Changes to a minibinder against a Bacillales PRD domain-containing protein

The target was a PRD domain-containing protein from Bacillales, or possibly a single domain of it.

Target sequence: MDKIELDERLALLQETEVITDKAVTVTVRTFERLARLLAKEDIVQGEMLFTHLSSAITRLERGEEIVGPSPEVLQQVKAAGYSDRTECEIAFIEQQYGNPLPDEEKNYLHLHYATVFQLNEGK

The site was a mostly helical surface with both nonpolar and charged side chains. The binder, a 69-residue miniprotein, met it with two helices and their connecting loop.

Starting binder sequence: SDEVEKELKKELKKLGKALDKILREAAKEAAESGEGISEEDKARIRKLVQKEEKVEEAYMKELFKKADR

Co-folded model of the target and the binder:
Amino acid sequence: MDKIELDERLALLQETEVITDKAVTVTVRTFERLARLLAKEDIVQGEMLFTHLSSAITRLERGEEIVGPSPEVLQQVKAAGYSDRTECEIAFIEQQYGNPLPDEEKNYLHLHYATVFQLNEGK
Amino acid sequence: SDEVEKELKKELKKLGKALDKILREAAKEAAESGEGISEEDKARIRKLVQKEEKVEEAYMKELFKKADR
Repeated sequence: MDKIELDERLALLQETEVITDKAVTVTVRTFERLARLLAKEDIVQGEMLFTHLSSAITRLERGEEIVGPSPEVLQQVKAAGYSDRTECEIAFIEQQYGNPLPDEEKNYLHLHYATVFQLNEGK
Repeated sequence: SDEVEKELKKELKKLGKALDKILREAAKEAAESGEGISEEDKARIRKLVQKEEKVEEAYMKELFKKADR
């Protein structure tokens, strides 16, 4: 997913009221940071992370419940060794959002960021 | 297995295209009618996003299956 594809999907999700204006802002800033970090314009499987993030921020703004991932899947993903790097990215997202994220959402971000790092970092 | 991972990746690609198509159709209908997006269309979009999320979790499980605990 590149910036053009991201902007188009987010605009459609916003126009259909599936996501909020805040969700668009946080998600765009997160894409820009990650694209710089990876030194890539096209993030392999980026649509998974950014569609999830925009939906999750919207649900949090609307007071809706976030159900966390399977503990089994989370444990498998954390064994891959991306946790410390992912925590840096979560801190950035919390800063852009303006509030802490619940543990359930942080756990999903561990899944998503490990996937992106695994697929985009030369292997 | 590698075949399961490939099948899930294909499914994700199909769901992504289906989501983009539904979003474009809903936005076009709202623009033509001037009535905004129907609650039926919003519910349909949310269900498709949920389905995509479930397939994504299954894909991530397969991707990291070889990573020992």

All structures and outcomes here were computed, not measured, and real binding may differ.

At the start, the binder's first helix lay against target Arg9, Leu12, Leu13 and Thr16. Its second helix ran past target Met48 toward Val73, Val77, Leu111 and Thr115. Every change was made in the binder, and each mutant was compared with the parent, meaning the best design up to that point.

1. The change p.Lys61Tyr was likely a setback. In the second helix, binder Lys61 had formed a salt bridge with target Glu72 and rested against Val73. The tyrosine touched target Val73 and Gln76 but could not replace the charge pair. Farther away, binder Gly16 lost its backbone hydrogen bond to target Arg9, and binder Arg24 its salt bridge to target Glu8, so the cost may not have been purely local. The parent was kept.

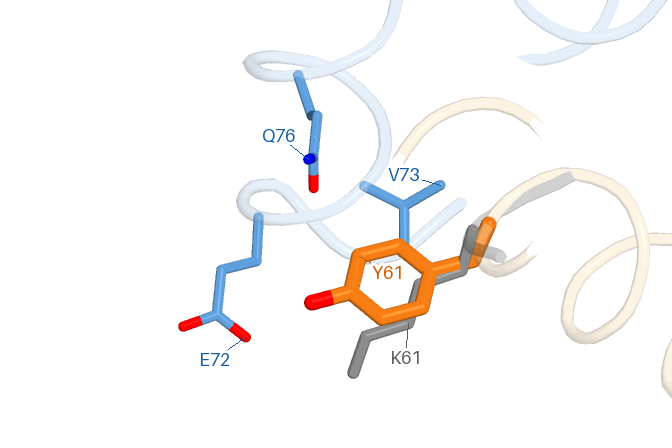
The change p.Lys61Tyr, with the old side chain in gray, the new one in orange and target Glu72, Val73 and Gln76 in blue. In every panel, a dashed line is a polar contact in that particular model; the text goes by what most predictions agree on, which may be fewer bonds.

2. The p.Ile37Glu + p.Glu57Gln mutant was predicted to bind less tightly than the parent. In the binder's loop, Glu37 touched target Thr16 as isoleucine had. In the second helix, Gln57 kept the hydrogen bonds to target Tyr108 and the Ser70 backbone, while trading contact with target Val73 for Leu111. A charge at a formerly nonpolar contact may have been unfavorable, but the two changes were not separated. Both were dropped.

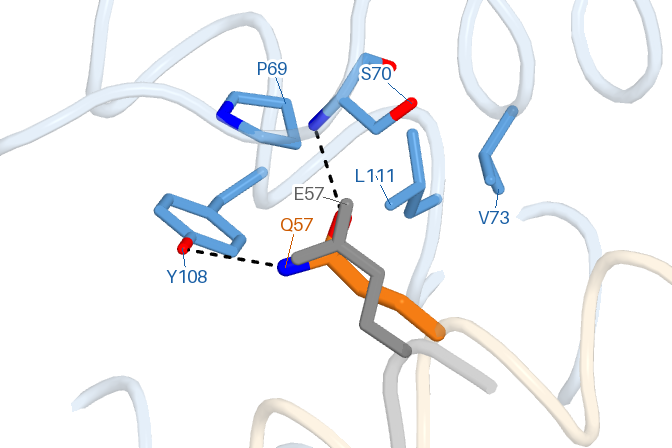
The change p.Glu57Gln with target Pro69, Ser70, Val73, Tyr108 and Leu111.

3. Mutant p.Leu23Phe + p.Arg24Phe, modelled against the target, showed a large loss in predicted affinity. In the first helix, Leu23 had nestled among target Leu12, Leu13 and Thr16, while binder Arg24 paired with target Glu8. The mutant could not be placed reliably on the target, leaving no new contacts to interpret. Adjacent aromatic rings may have been too bulky for this face, and the parent was retained.

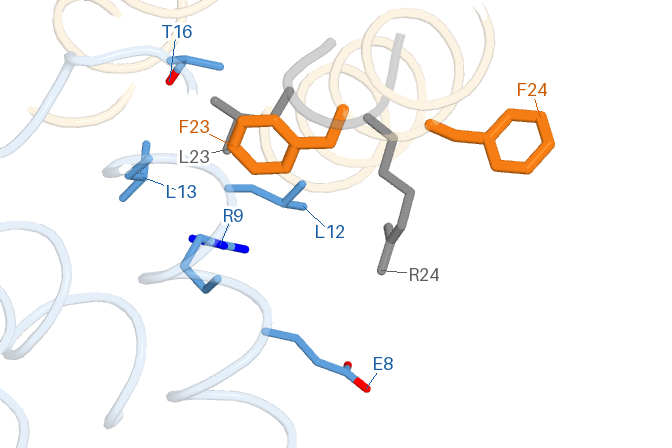
The changes p.Leu23Phe + p.Arg24Phe with target Glu8, Arg9, Leu12, Leu13 and Thr16.

4. With p.Arg69Tyr, computed affinity was neither clearly raised nor lowered. Neither side chain made a lasting contact with the target from this last position of the binder, which probably explained the indifference. The change was not carried forward.

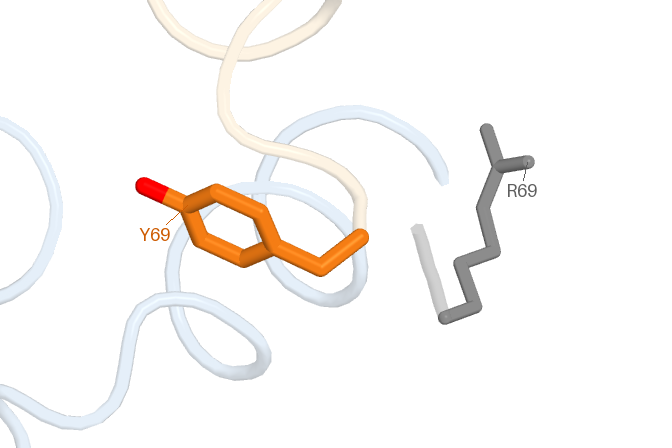
The change p.Arg69Tyr, with the old binder laid onto the new pose and no target residue near enough to draw.

5. The predicted consequence of p.Leu19Arg + p.Arg24Tyr was weakened binding. In the first helix, Leu19 had only grazed target Arg9. Its replacement reached target Glu47 for a salt bridge but also brought positive charge close to that arginine. Binder Tyr24 gave up the salt bridge to target Glu8 and most of the contact with target Leu12. Either the repulsion or the lost contacts could have been responsible, and the parent stood.

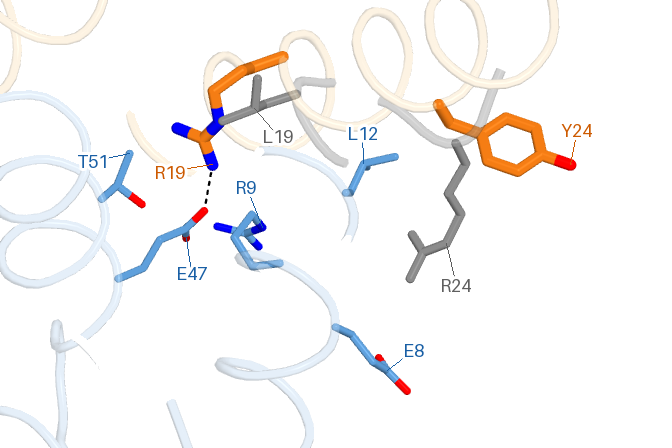
The changes p.Leu19Arg + p.Arg24Tyr with target Glu8, Arg9, Leu12, Glu47 and Thr51.

6. Modelled in complex with the target, p.Glu52Phe seemed no different as a binder. Glu52, in the second helix, had scarcely reached target Arg9 and Thr51, whereas the phenylalanine settled against target Met48 and Thr51. The hydrogen bond from binder Gly16 to target Arg9 disappeared, perhaps offsetting the added packing. The parent was unchanged.

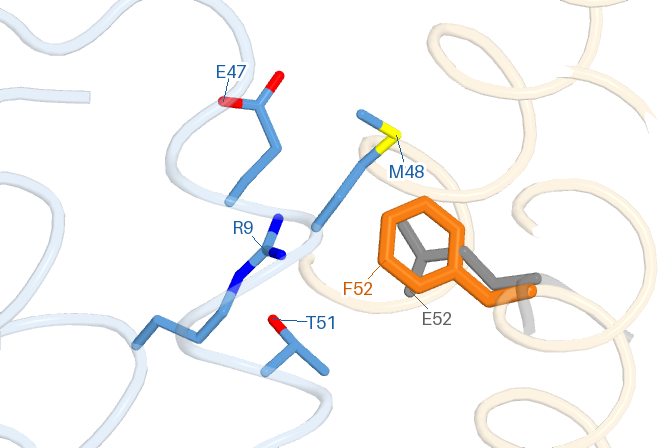
The change p.Glu52Phe with target Arg9, Glu47, Met48 and Thr51.

7. The pair p.Asp20Gln + p.Glu56Leu was likely a step backward. In the first helix, the salt bridge from Asp20 to target Arg9 became a hydrogen bond from a neutral amide. In the second, Leu56 kept the glutamate's contact with target Met48 and added His112, but binder Tyr59 came away from that methionine. Lost charge pairing and disturbed packing were both plausible causes. Neither change was kept.

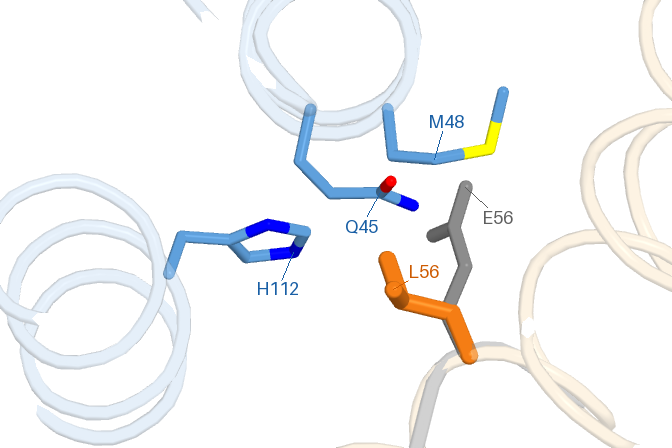
The change p.Glu56Leu with target Gln45, Met48 and His112.

8. The p.Ala26Gln mutant was expected to bind about as tightly as the parent. Alanine and glutamine alike only brushed target Thr16 from the first helix. Binder Gly16 again lost its hydrogen bond to target Arg9, suggesting that this bond was not decisive by itself. The parent stayed.

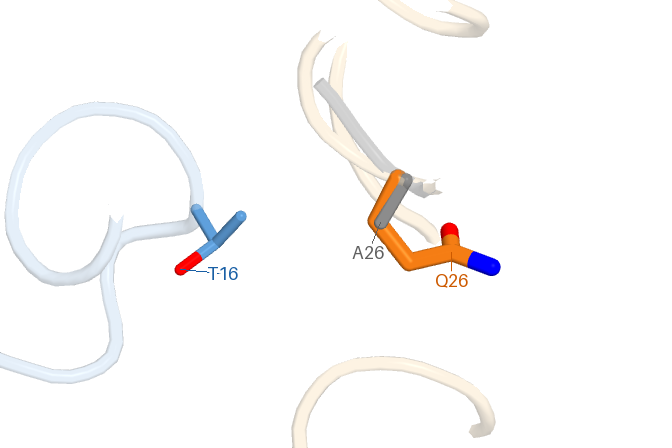
The change p.Ala26Gln with target Thr16.

9. Mutant p.Ala27Leu showed a gain in predicted affinity. Ala27, in the first helix, had hardly reached target Leu12 and Glu15. The longer leucine lay against target Glu15 and Thr16, probably extending the nonpolar patch formed by binder Leu23 one turn away. Even polar residues such as these offer carbon atoms for a leucine to cover. This mutant became the parent.

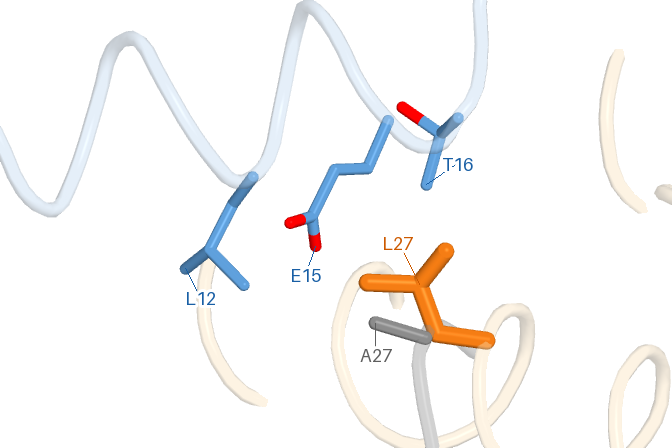
The change p.Ala27Leu with target Leu12, Glu15 and Thr16.

10. With p.Glu56Leu + p.Tyr59Trp, computed affinity was lowered relative to the parent. Binder Leu56 again added target His112 to its contact with Met48. One turn along the second helix, Trp59 lay on target Gln45 and Thr115, where tyrosine had touched Met48, and binder Leu63 lost its hold on target Thr115 and Leu119. The large indole may have displaced Leu63, although Leu56 had now appeared in two setbacks. Both changes were discarded.

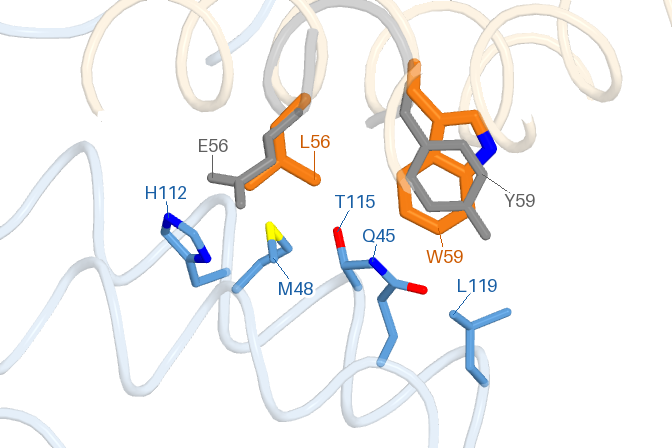
The changes p.Glu56Leu + p.Tyr59Trp with target Gln45, Met48, His112, Thr115 and Leu119.

11. The expected consequence of p.Lys6Arg was preserved binding. This position, early in the first helix, kept its positive charge and had no consistent contact with the target before or after. The change was not adopted.

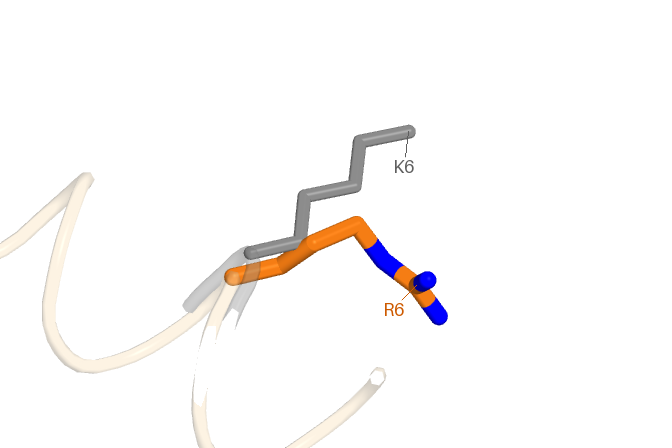
The change p.Lys6Arg, with no target residue close enough to draw.

12. In the modelled complex, p.Phe64Leu + p.Asp68Asn seemed a stronger binder. Near the end of the second helix, Leu64 kept target Val77 and Ala114, added Gln76 and released Ala80, Thr115 and Gln118. Binder Asp68 had only skimmed target Ala79. The asparagine packed against it and hydrogen-bonded to both the side chain and backbone of target Gln76, while binder Lys65 and Ala67 gained contact with target Gln76 and Gln118, respectively. An amide can donate hydrogen bonds that a carboxylate cannot, and a smaller residue at 64 may have let the helix settle, but neither change was tested alone. The pair entered the parent, despite loss of the salt bridge from binder Asp20 to target Arg9.

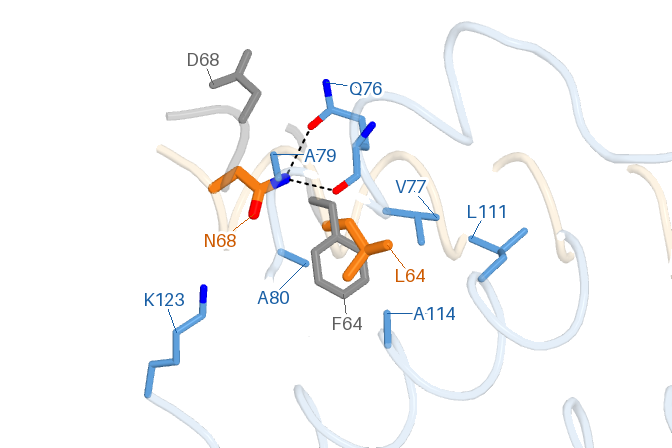
The changes p.Phe64Leu + p.Asp68Asn with target residues including Gln76, Val77, Ala79, Ala80 and Ala114.

13. The change p.Glu56Arg was likely a major setback. Arginine still touched target Met48, but neighboring binder Glu57 lost its packing against target Pro69 and Val73 and its hydrogen bond to the Ser70 backbone. A long, positive side chain may have pushed this stretch of the second helix out of place. The parent was kept.

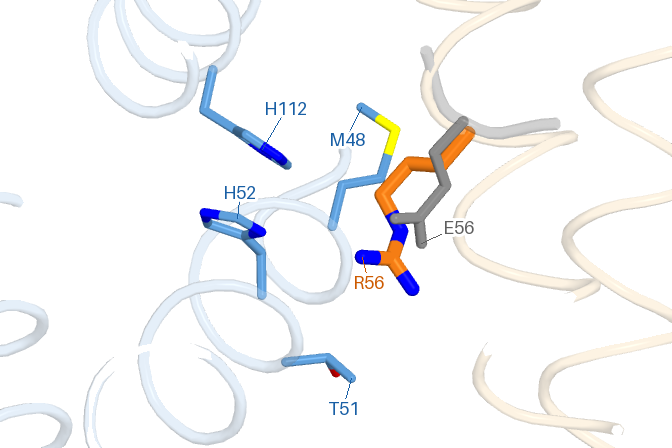
The change p.Glu56Arg with target Met48, Thr51, His52 and His112.

14. The p.Glu56Ala mutant was predicted to bind more tightly than the parent. A methyl group sufficed to keep the contact with target Met48. In the first helix, binder Leu19 now packed against target Arg9, and binder Leu23 and Leu27 against target Leu12. Together with the arginine and leucine mutants, this suggested a cramped position suited to a small, uncharged residue. Ala56 was carried forward.

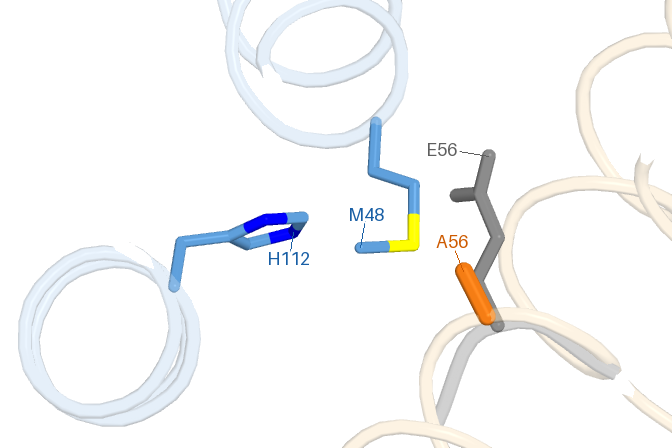
The change p.Glu56Ala with target Met48 and His112.

15. Mutant p.Leu27Gln + p.Glu53Leu showed a loss in computed affinity. Binder Gln27 gained a hydrogen bond to target Glu15 but lacked the leucine's contact with Thr16. In the second helix, Glu53 had made a hydrogen bond to target His52 and a salt bridge to Arg59, which leucine replaced with packing against target Thr51 and His52. Each change plausibly removed chemistry suited to its surroundings, though their shares were unknown. Neither was retained.

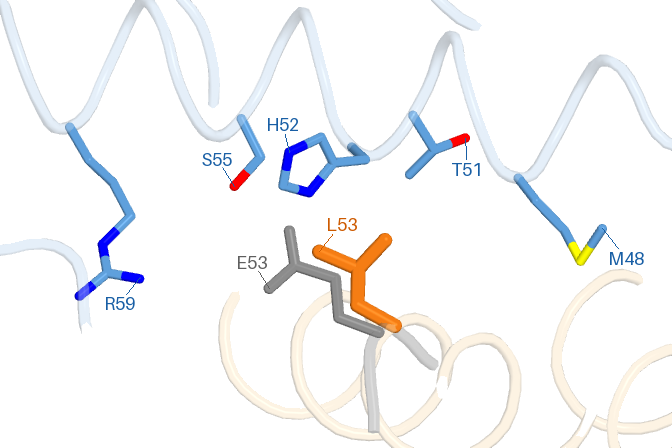
The change p.Glu53Leu with target Met48, Thr51, His52, Ser55 and Arg59.

16. With p.Glu52Phe + p.Lys61Tyr, predicted affinity was raised. Binder Phe52 covered target Glu47, Met48 and Thr51, where glutamate had made little contact. Binder Tyr61 gave up the salt bridge to target Glu72 but still lay against Glu72 and Val73, and added Gln76. Elsewhere, binder Leu12 reached target Met48 and binder Gly16 regained its bond to target Arg9, while binder Glu57 left target Pro69 and Ser70. Singly, in the starting binder, Phe52 had been neutral and Tyr61 unfavorable, so the gain may have depended on their combination or on the intervening changes. This mutant became the parent.

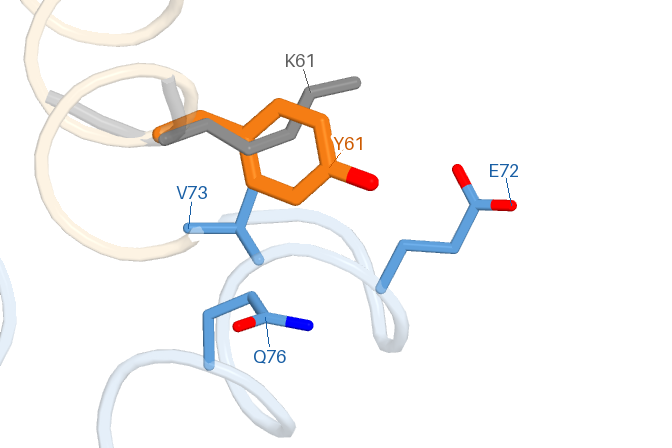
The change p.Lys61Tyr with target Glu72, Val73 and Gln76.

17. The modelled consequence of p.Leu23Ile was essentially preserved binding. Isoleucine kept the leucine's contacts with target Leu12 and Leu13 but not Thr16, and binder Asp20 gained contact with target Leu12 as binder Leu27 lost it. The position apparently tolerated a different aliphatic shape of the same size. The parent was retained.

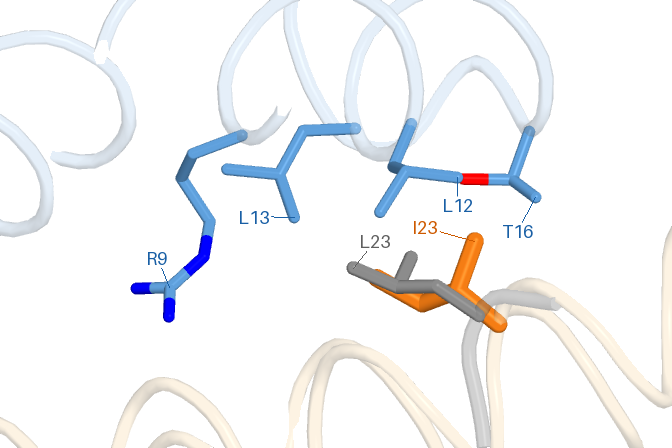
The change p.Leu23Ile with target Arg9, Leu12, Leu13 and Thr16.

The best design overall was mutant 16, which carried p.Ala27Leu + p.Glu52Phe + p.Glu56Ala + p.Lys61Tyr + p.Phe64Leu + p.Asp68Asn. It was predicted to be a far better binder than the starting design, and its interface was modelled with confidence.

Final binder sequence: SDEVEKELKKELKKLGKALDKILREALKEAAESGEGISEEDKARIRKLVQKFEKVAEAYMYELLKKANR

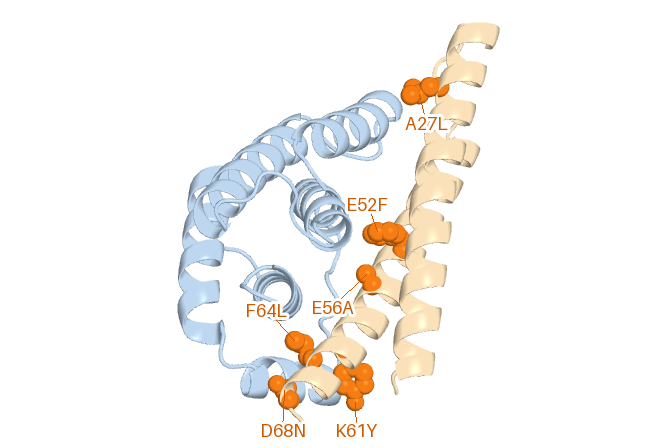
The whole final complex, with the target in pale blue, the binder in pale orange and the side chains that differ from the start as orange spheres.

For this target, the predictions favored medium-sized aliphatic residues at binder positions 23 and 27, covering target Leu12, Leu13, Glu15 and Thr16. Around target Met48 they favored a small alanine at binder position 56, flanked by Phe52, Tyr59 and the untested Met60. Farther along, binder Tyr61, Leu64 and Asn68 met the target helix around Gln76 with a ring, a compact nonpolar side chain and a hydrogen-bonding amide. The gains at binder positions 52 and 61, and at 64 and 68, were seen only as pairs. The favored design also held salt bridges from binder Asp20, Arg24, Lys42 and Glu53 to target Arg9, Glu8, Glu17 and Arg59, respectively.

The predictions went most strongly against arginine at binder position 56 and paired phenylalanines at 23 and 24. Less certainly, because the changes came in pairs, they disfavored removing the binder's charges at 20, 24, 53 or 57, adding charge at 19 or 37, and placing glutamine at 27, leucine at 56 or tryptophan at 59. Changes at binder positions 6, 26 and 69, which had little or no contact with the target, made no appreciable predicted difference.